How does an antibody grip a surface where greasy side chains, charged groups and bare backbone lie side by side? Each asks for a different partner, and a polar group that gives up its water needs something in return. That is the problem posed by our target, a recombinase family protein from the Streptomyces violaceusniger group, or possibly one domain of it.

Here is the target sequence: MTDDAPAFVFIYDREFADDAESSESRISACREYARLMGWEVAGQWVEPQGSGNRLNWRGMAAAMAHQGNGRKAICLVSGWDRISIDPQEWVALRRLVHRAGGMCWSVDTASSVS

And here is the antibody Fv we start from: VH: EVQLQQSGPELVKPGASVKMSCKASGYIFVVHQMHWVKQKPGQGLEWIGYIYHFLGKTKYNEKFKGKATLTSDKSSSTAYMELSSLTSEDSAVYYCARDQNAEYWGQGTLVTVSA VL: DIVMTQSPATLSVTPGDRVSLSCRASQSIVDNLHWYRQKSHESPRLLIKYADRLSSGIPSRFSGSGSGSDFTLSINSVEPEDVGVYYCQNSLYGSITFGSGTKLEIK

This is the structural model for those sequences.
Amino acid sequence: MTDDAPAFVFIYDREFADDAESSESRISACREYARLMGWEVAGQWVEPQGSGNRLNWRGMAAAMAHQGNGRKAICLVSGWDRISIDPQEWVALRRLVHRAGGMCWSVDTASSVS
Amino acid sequence: EVQLQQSGPELVKPGASVKMSCKASGYIFVVHQMHWVKQKPGQGLEWIGYIYHFLGKTKYNEKFKGKATLTSDKSSSTAYMELSSLTSEDSAVYYCARDQNAEYWGQGTLVTVSA
Amino acid sequence: DIVMTQSPATLSVTPGDRVSLSCRASQSIVDNLHWYRQKSHESPRLLIKYADRLSSGIPSRFSGSGSGSDFTLSINSVEPEDVGVYYCQNSLYGSITFGSGTKLEIK
Repeated sequence: MTDDAPAFVFIYDREFADDAESSESRISACREYARLMGWEVAGQWVEPQGSGNRLNWRGMAAAMAHQGNGRKAICLVSGWDRISIDPQEWVALRRLVHRAGGMCWSVDTASSVS
Repeated sequence: EVQLQQSGPELVKPGASVKMSCKASGYIFVVHQMHWVKQKPGQGLEWIGYIYHFLGKTKYNEKFKGKATLTSDKSSSTAYMELSSLTSEDSAVYYCARDQNAEYWGQGTLVTVSA
Repeated sequence: DIVMTQSPATLSVTPGDRVSLSCRASQSIVDNLHWYRQKSHESPRLLIKYADRLSSGIPSRFSGSGSGSDFTLSINSVEPEDVGVYYCQNSLYGSITFGSGTKLEIK
């Protein structure tokens, strides 16, 4: 199975005070990446600066659980740091996506993890 | 089927430059990274850097800044590496590999630097 | 740079043996650890990705374990075709570091 198989994409972003790029710019990159891959974008979820509760992550995972038939569900981020750099948090967040039947994909590394 | 086909062996003199290629097929070239790896005879693997057309980005191992230059041509799905100011320390096999957990590797390009 | 330390440097075994190869990172890399085998005169081949995920087409006798800074590649019954050099590789933050390798030989 190739990396280029059709997918249904759920874009996630998280804002930090020191970001070199705007959230809009990172999301635009995710959309263009999805377009080149032939992936359909389901929507976008953005954690605002200073948020620690991950309501958008949980909302995205819920949407993934209800997504349509036959296609991979992908959480698409501009970089892994948009999810977390803390190992314990990373594992917990990834578990939520996995339970929803999805996987994570990072544009900046062109890589996925399930 | 993903394939990475590298250019043939090079025999070059000290002080010269060499440019080698890695032609990709079977996937969407612009949305994947192309990594380059050096292996001296009988020795281990050493990462040189990558080029990533989608982001217009290159990243280099600090050791190879000024030595290696990475470019790509999306119309031919080909990545290139140029090595400059060659010395005997540059004699090695050079591999291209797709992405950071590289499932796909080229066959290698042998560079021999000889006076 | 994150330093990857592999041990042993050479491992001589008999076909059918269960073997374990060690890889240690100088700091936590979470699960950003990949294993390759390189046979003589060939390109490296990915065996395990993200510490414990078997790559496509790789026999089930290979398995990976560990997280953080200590990782193990196991072969539960070595076959003659497994001769080669095994490298671990870090990919944390998009920077690539290879270990020095473990040479697997048949007695």

Every statement about binding here rests on a computed assessment of a modelled structure, with nothing measured. Numbering runs sequentially along each chain. I call antibody residues heavy or light, and residues with neither label belong to the target.

At the outset, the heavy chain covers a target helix bearing Tyr33, Leu36 and Met37, along with the stretch from Val107 to Ala110. The light chain meets Pro87, Arg94 and Val113. Each trial is built on the best design so far, the reference, and judged against it.

We begin in CDR-H1 with two swaps, heavy p.Val30Gly and p.Val31Ile. Heavy Val30 only grazes Leu36, while heavy Val31 nestles against Tyr33, Leu36 and Met37 and hydrogen-bonds to Tyr33 through its backbone. Predicted affinity falls sharply. The variant cannot be placed reliably on the target, so we have no new contacts to read. Isoleucine may crowd the helix, or glycine may loosen the loop.

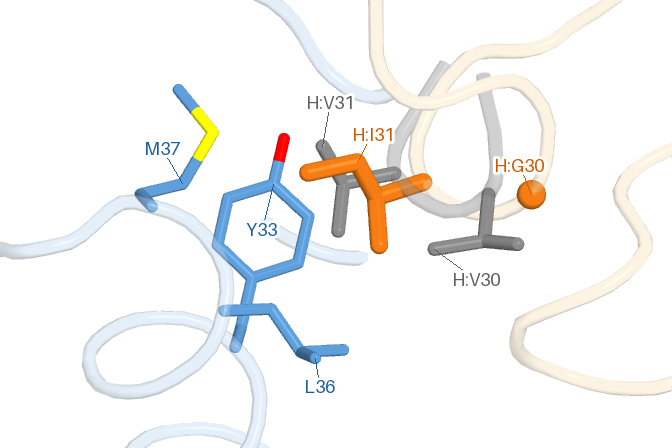
Heavy p.Val30Gly and p.Val31Ile, with old side chains in gray, new ones in orange, and target Tyr33, Leu36 and Met37 in blue. In every panel, a dashed line is a polar contact in that particular model; the discussion ignores those that don't recur across predictions.

The second trial pairs heavy p.Ile28Thr in CDR-H1 with heavy p.Arg98Tyr in CDR-H3. The isoleucine rests on Met37, and the arginine just reaches Asp3. This variant is expected to be a weaker binder. The tyrosine hydrogen-bonds to Asp3, but the threonine only brushes Asp4 and Leu36. Lost hydrophobic contact with Met37 could be the cost, as could removing a positive charge near an acid.

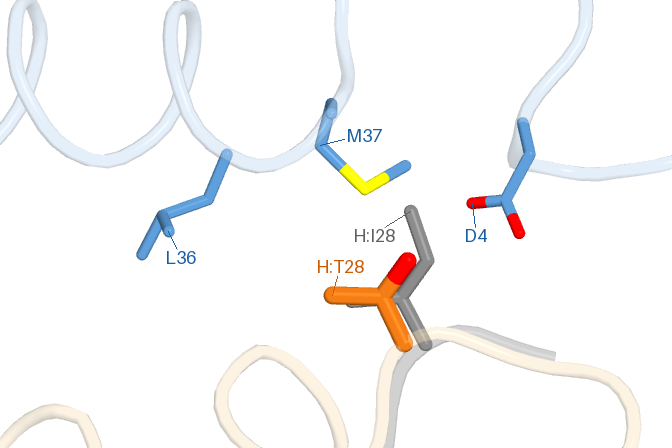
Heavy p.Ile28Thr beside target Asp4, Leu36 and Met37.

Still working from the starting design, we add a single hydroxyl with heavy p.Phe54Tyr. This CDR-H2 ring lies against Ala29, Glu32, Tyr33, Leu36 and Val107. The result is predicted to bind far more weakly, and no dependable binding arrangement emerges. My inference is that this snug, largely nonpolar site has neither room nor a partner for the hydroxyl.

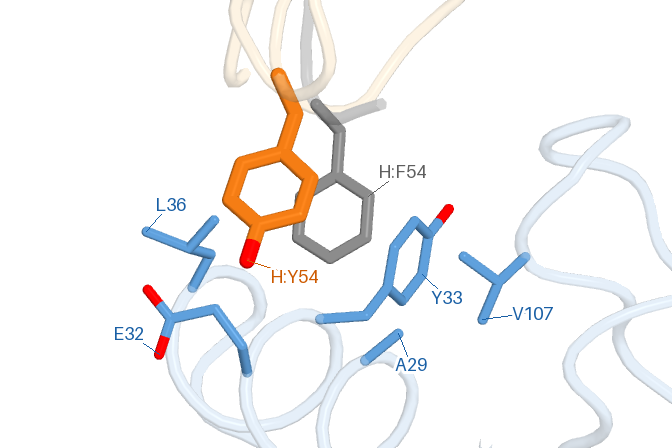
Heavy p.Phe54Tyr, laid onto the earlier design's pose, among target Ala29, Glu32, Tyr33, Leu36 and Val107.

Now cross to CDR-L2 for light p.Arg53Gln. The arginine sits close to another positive side chain, the target's Arg94. Predicted affinity rises, and this design becomes the reference. Glutamine lies against Ser114 and hydrogen-bonds to its backbone. Nearby, light Asp31 gains a hydrogen bond to Trp90, and light Tyr50 gains one to Ser111. The neutral amide probably relieves repulsion while making a useful contact of its own.

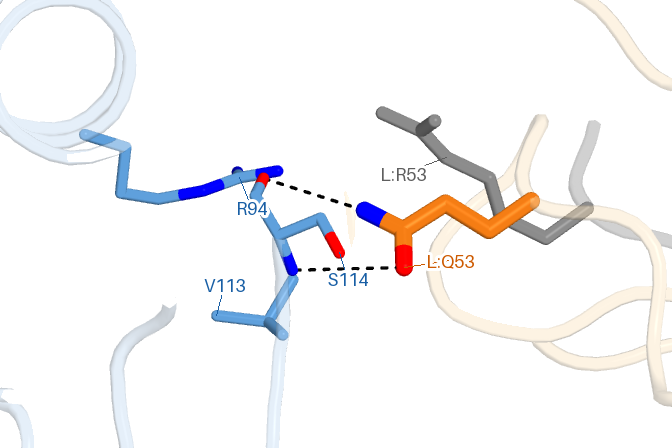
Light p.Arg53Gln with target Arg94, Val113 and Ser114.

The fifth trial is heavy p.Tyr52Leu in CDR-H2. The tyrosine leans on Val107 and Asp108 and forms a hydrogen bond with the backbone of Val107. With leucine, the design is expected to be a much weaker binder, and its position on the target becomes uncertain. Leucine is hydrophobic, but it offers neither a flat ring nor a hydroxyl, and either loss may matter.

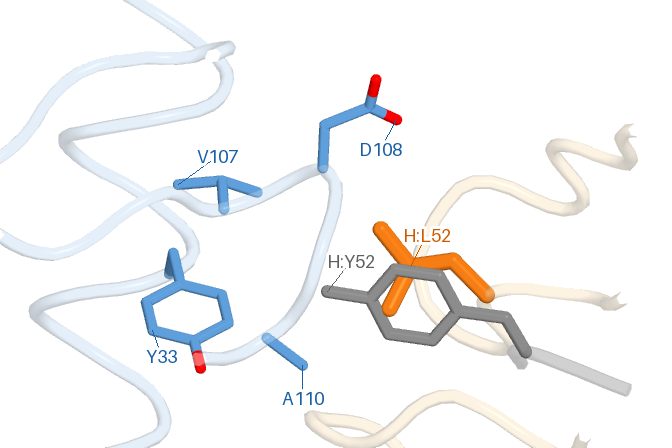
Heavy p.Tyr52Leu near target Tyr33, Val107, Asp108 and Ala110.

Next comes heavy p.Val31Tyr, on its own. Recall that this valine touches Tyr33, Leu36 and Met37, with a hydrogen bond from its backbone to Tyr33. There is a large fall in predicted affinity. No convincing complex is modelled, and a plausible reading is that an aromatic ring is too bulky where the loop comes so close to the helix.

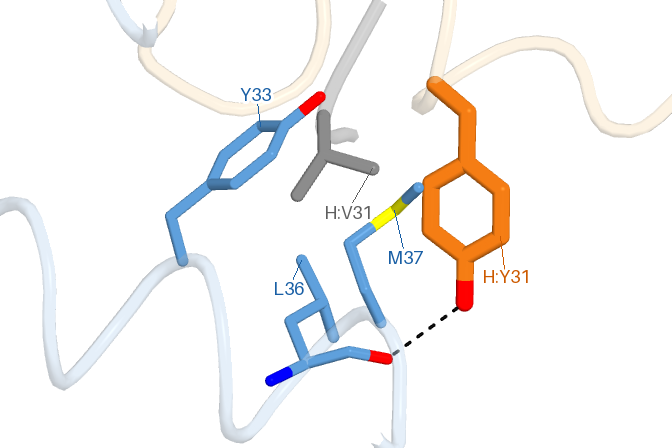
Heavy p.Val31Tyr facing target Tyr33, Leu36 and Met37.

Trial seven combines heavy p.Tyr52Val and p.Tyr104Arg. The first tyrosine holds the Val107 backbone and touches Asp108; the second, in CDR-H3, merely skims Asp3. The pair is predicted to bind much more weakly. The antibody shifts, leaving the valine against Thr109 and Ala110. Heavy Gln33 loses its bond to the Asp108 backbone, while heavy Asp99 and heavy Gln100 lose their packing. We cannot separate the swaps, but together with the leucine result, this suggests that heavy Tyr52 helps hold its neighbours in register.

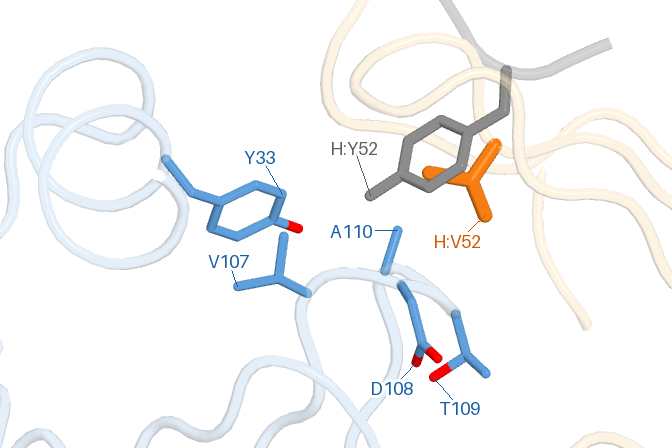
Heavy p.Tyr52Val with target Tyr33 and Val107 through Ala110.

With heavy p.Val31His, a smaller, more polar ring than tyrosine's replaces the valine that meets Tyr33, Leu36 and Met37. Predicted affinity falls steeply, and the model offers no trustworthy placement. Isoleucine, tyrosine and histidine are all larger than valine, so limited room would fit all three results, although isoleucine came with a second swap.

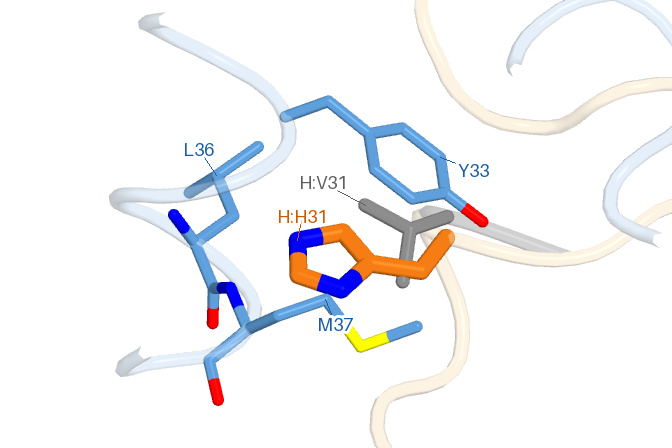
Heavy p.Val31His, superimposed on the earlier design's pose, with target Tyr33, Leu36 and Met37.

Back in CDR-L2, light p.Gln53Ser shortens the side chain that touches Ser114 and bonds to its backbone. The serine version is predicted to bind more weakly, so glutamine stays. Serine makes no lasting contact with the target. Since both residues are neutral, glutamine's advantage probably comes from its reach.

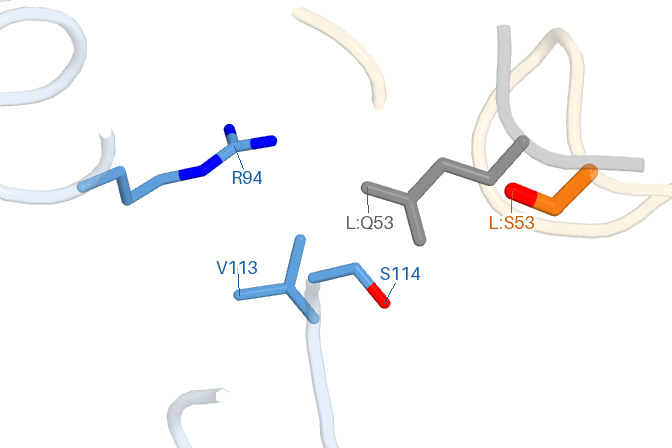
Light p.Gln53Ser alongside target Arg94, Val113 and Ser114.

The tenth trial brings heavy p.His32Arg in CDR-H1 and heavy p.Asp99Asn in CDR-H3. The histidine hydrogen-bonds to Asp4, and the aspartate sits against Ala110. This design is predicted to bind more tightly, and both swaps enter the reference. Arginine forms a salt bridge with Asp3 and lies against Trp105. Asparagine keeps the Ala110 contact and adds a hydrogen bond to its backbone, while heavy Glu103 is no longer close to the like-charged Asp3. Both swaps make the antibody more positive, which likely suits this acidic region, but neither can take the credit alone.

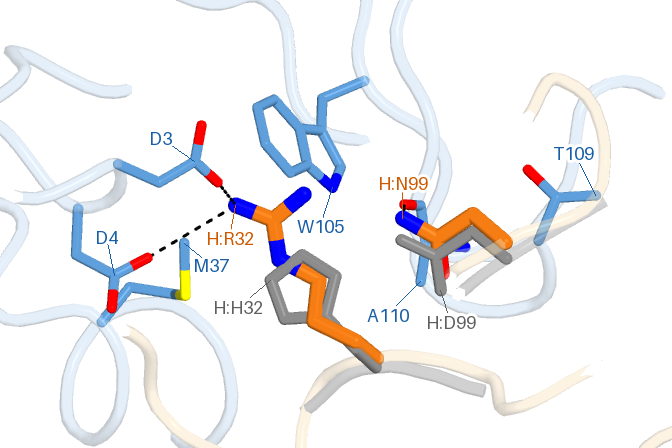
Heavy p.His32Arg and p.Asp99Asn amid target Asp3, Asp4, Met37, Trp105, Thr109 and Ala110.

One residue along CDR-H1, we have heavy p.Gln33Arg. The glutamine bonds to the backbone of Asp108 and rests on Thr109. Predicted affinity falls, and the swap is dropped. Arginine keeps both contacts and adds a salt bridge to Asp108, as does heavy Lys57, and new hydrogen bonds reach Ser111 and Ser112. However, heavy Leu55 and heavy Asn99 lose their packing, and light Asp31 loses its bond to Trp90. Perhaps accommodating the longer side chain costs more than the new pairings return.

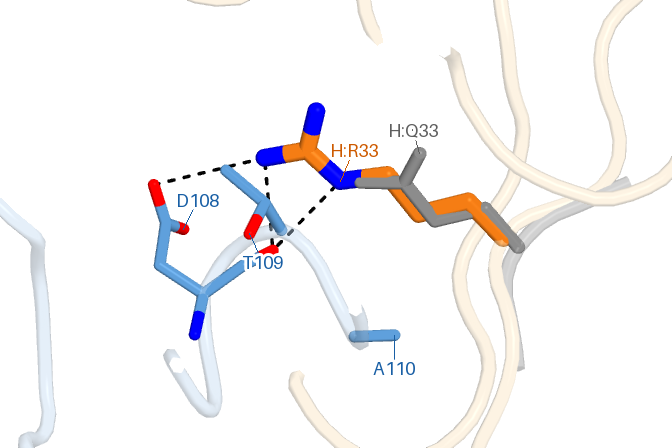
Heavy p.Gln33Arg next to target Asp108, Thr109 and Ala110.

Consider now light p.Tyr50Phe in CDR-L2, where tyrosine hydrogen-bonds to Ser111 and presses on Val113. Predicted affinity is about the same, and the reference keeps its tyrosine. Phenylalanine retains the Val113 contact without the hydrogen bond. That bond seems to add little, possibly because water serves Ser111 equally well.

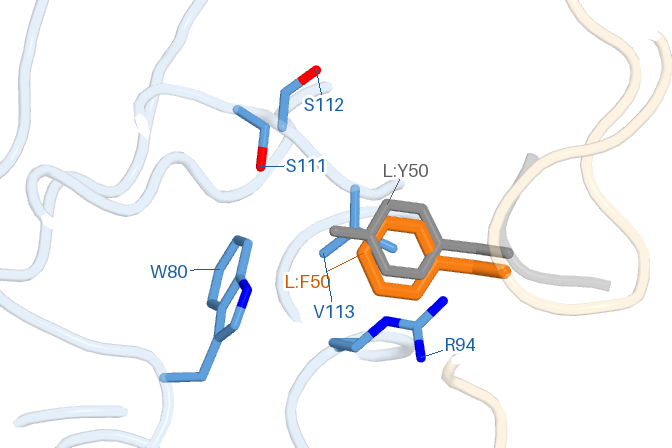
Light p.Tyr50Phe with target Trp80, Arg94 and Ser111 through Val113.

In CDR-L1, light p.Asn32Phe replaces an asparagine that has no persistent contact with the target. The variant is expected to be a stronger binder and takes over as the reference. The new ring settles against Trp80 and Trp90. Tryptophans present broad nonpolar faces, and covering them is the likely source of the gain.

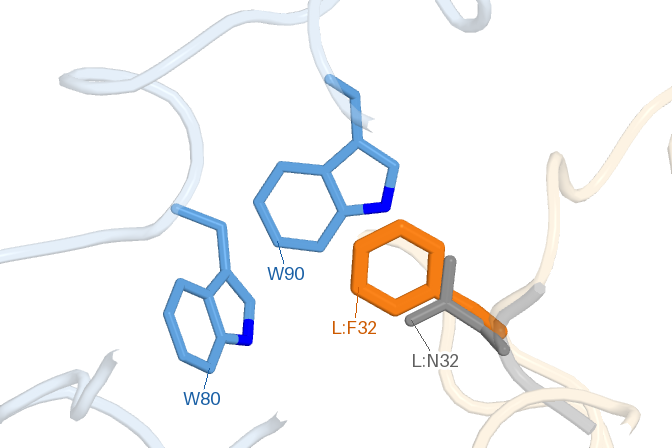
Light p.Asn32Phe beside target Trp80 and Trp90.

Trial fourteen, heavy p.Asn101Asp, puts a negative charge in CDR-H3, where the asparagine only grazes Ser111. Predicted affinity holds roughly level, so the reference stands. Aspartate makes glancing contact with Ser111 and Ser112, and probably remains exposed enough for water to accommodate its charge.

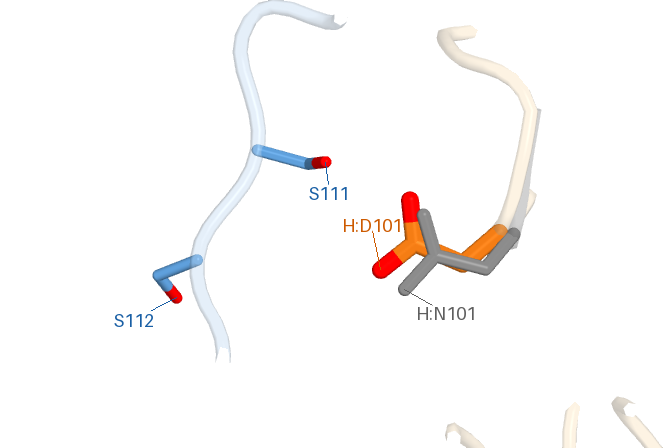
Heavy p.Asn101Asp near target Ser111 and Ser112.

Over in CDR-L3, light p.Tyr93Glu changes a residue with no consistent hold on the target. The variant is expected to bind about as well as the reference and is not adopted. Glutamate finds no partner either. Heavy Ile28 gains a backbone hydrogen bond to Asp4, with no evident benefit.

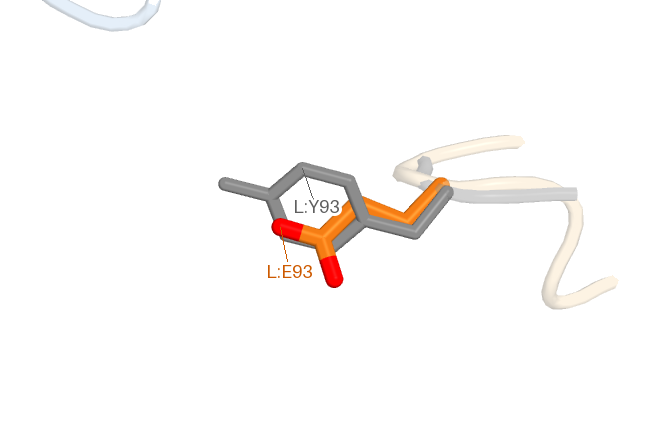
Light p.Tyr93Glu, with no target residue close enough to draw.

Then there is heavy p.Gly26Asn in CDR-H1, where glycine makes only faint contact with Asp4. We see essentially no change in predicted affinity, and glycine stays. Asparagine touches Asp4 just as lightly. Heavy Val2 gains contact with Asp3 while heavy Phe54 loses contact with Ala29, changes that may be minor or may cancel.

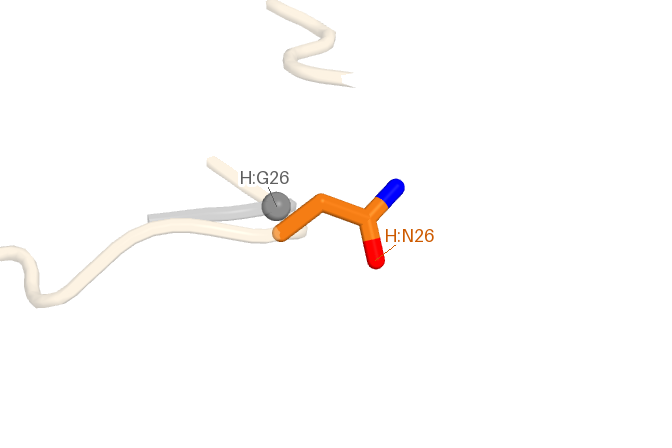
Heavy p.Gly26Asn, with no target residue within drawing range.

The best design is therefore the one from trial thirteen, carrying light p.Arg53Gln, heavy p.His32Arg, heavy p.Asp99Asn and light p.Asn32Phe. It is predicted to bind far more tightly than the starting antibody, and its interface is modelled with confidence.

Here is its sequence: VH: EVQLQQSGPELVKPGASVKMSCKASGYIFVVRQMHWVKQKPGQGLEWIGYIYHFLGKTKYNEKFKGKATLTSDKSSSTAYMELSSLTSEDSAVYYCARNQNAEYWGQGTLVTVSA VL: DIVMTQSPATLSVTPGDRVSLSCRASQSIVDFLHWYRQKSHESPRLLIKYADQLSSGIPSRFSGSGSGSDFTLSINSVEPEDVGVYYCQNSLYGSITFGSGTKLEIK

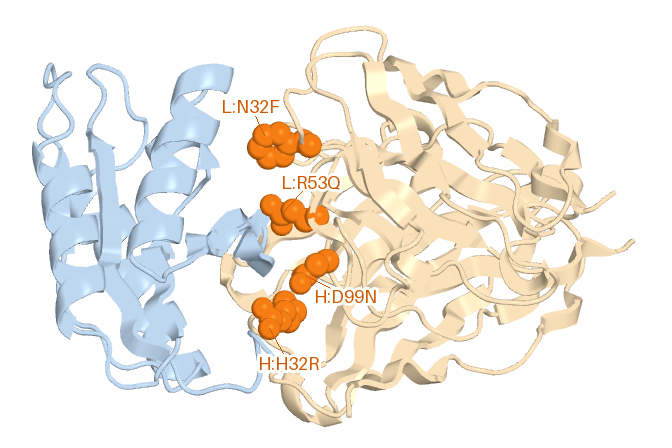
The whole final complex, with the target in pale blue, the antibody in pale orange, and side chains that differ from the start as orange spheres.

So what does this target want? Against its helix and Val107, the predictions favor a close fit: compact valine at heavy 31, phenylalanine at heavy 54, and tyrosine at heavy 52 to reach the target's backbone, with heavy Ile28 probably helping on Met37. Along Asp108 to Ala110, they favor neutral amides that bond to backbone, as heavy Gln33 and heavy Asn99 do. Near Asp3 they favor positive charge, with heavy Arg32 and heavy Arg98 both forming salt bridges in the best design, though the swaps at heavy 32 and 99 are supported only as a pair.

On the light chain, the predictions favor an aromatic ring at 32 for the tryptophans and glutamine at 53 to reach Ser114. Either tyrosine or phenylalanine serves at light 50, and light Asp31, never varied here, pairs with Arg94. They argue against extra bulk at heavy 31, a hydroxyl on the ring at heavy 54, aliphatic replacements at heavy 52, positive charge beside Arg94, and arginine at heavy 33, even with the salt bridge it brings.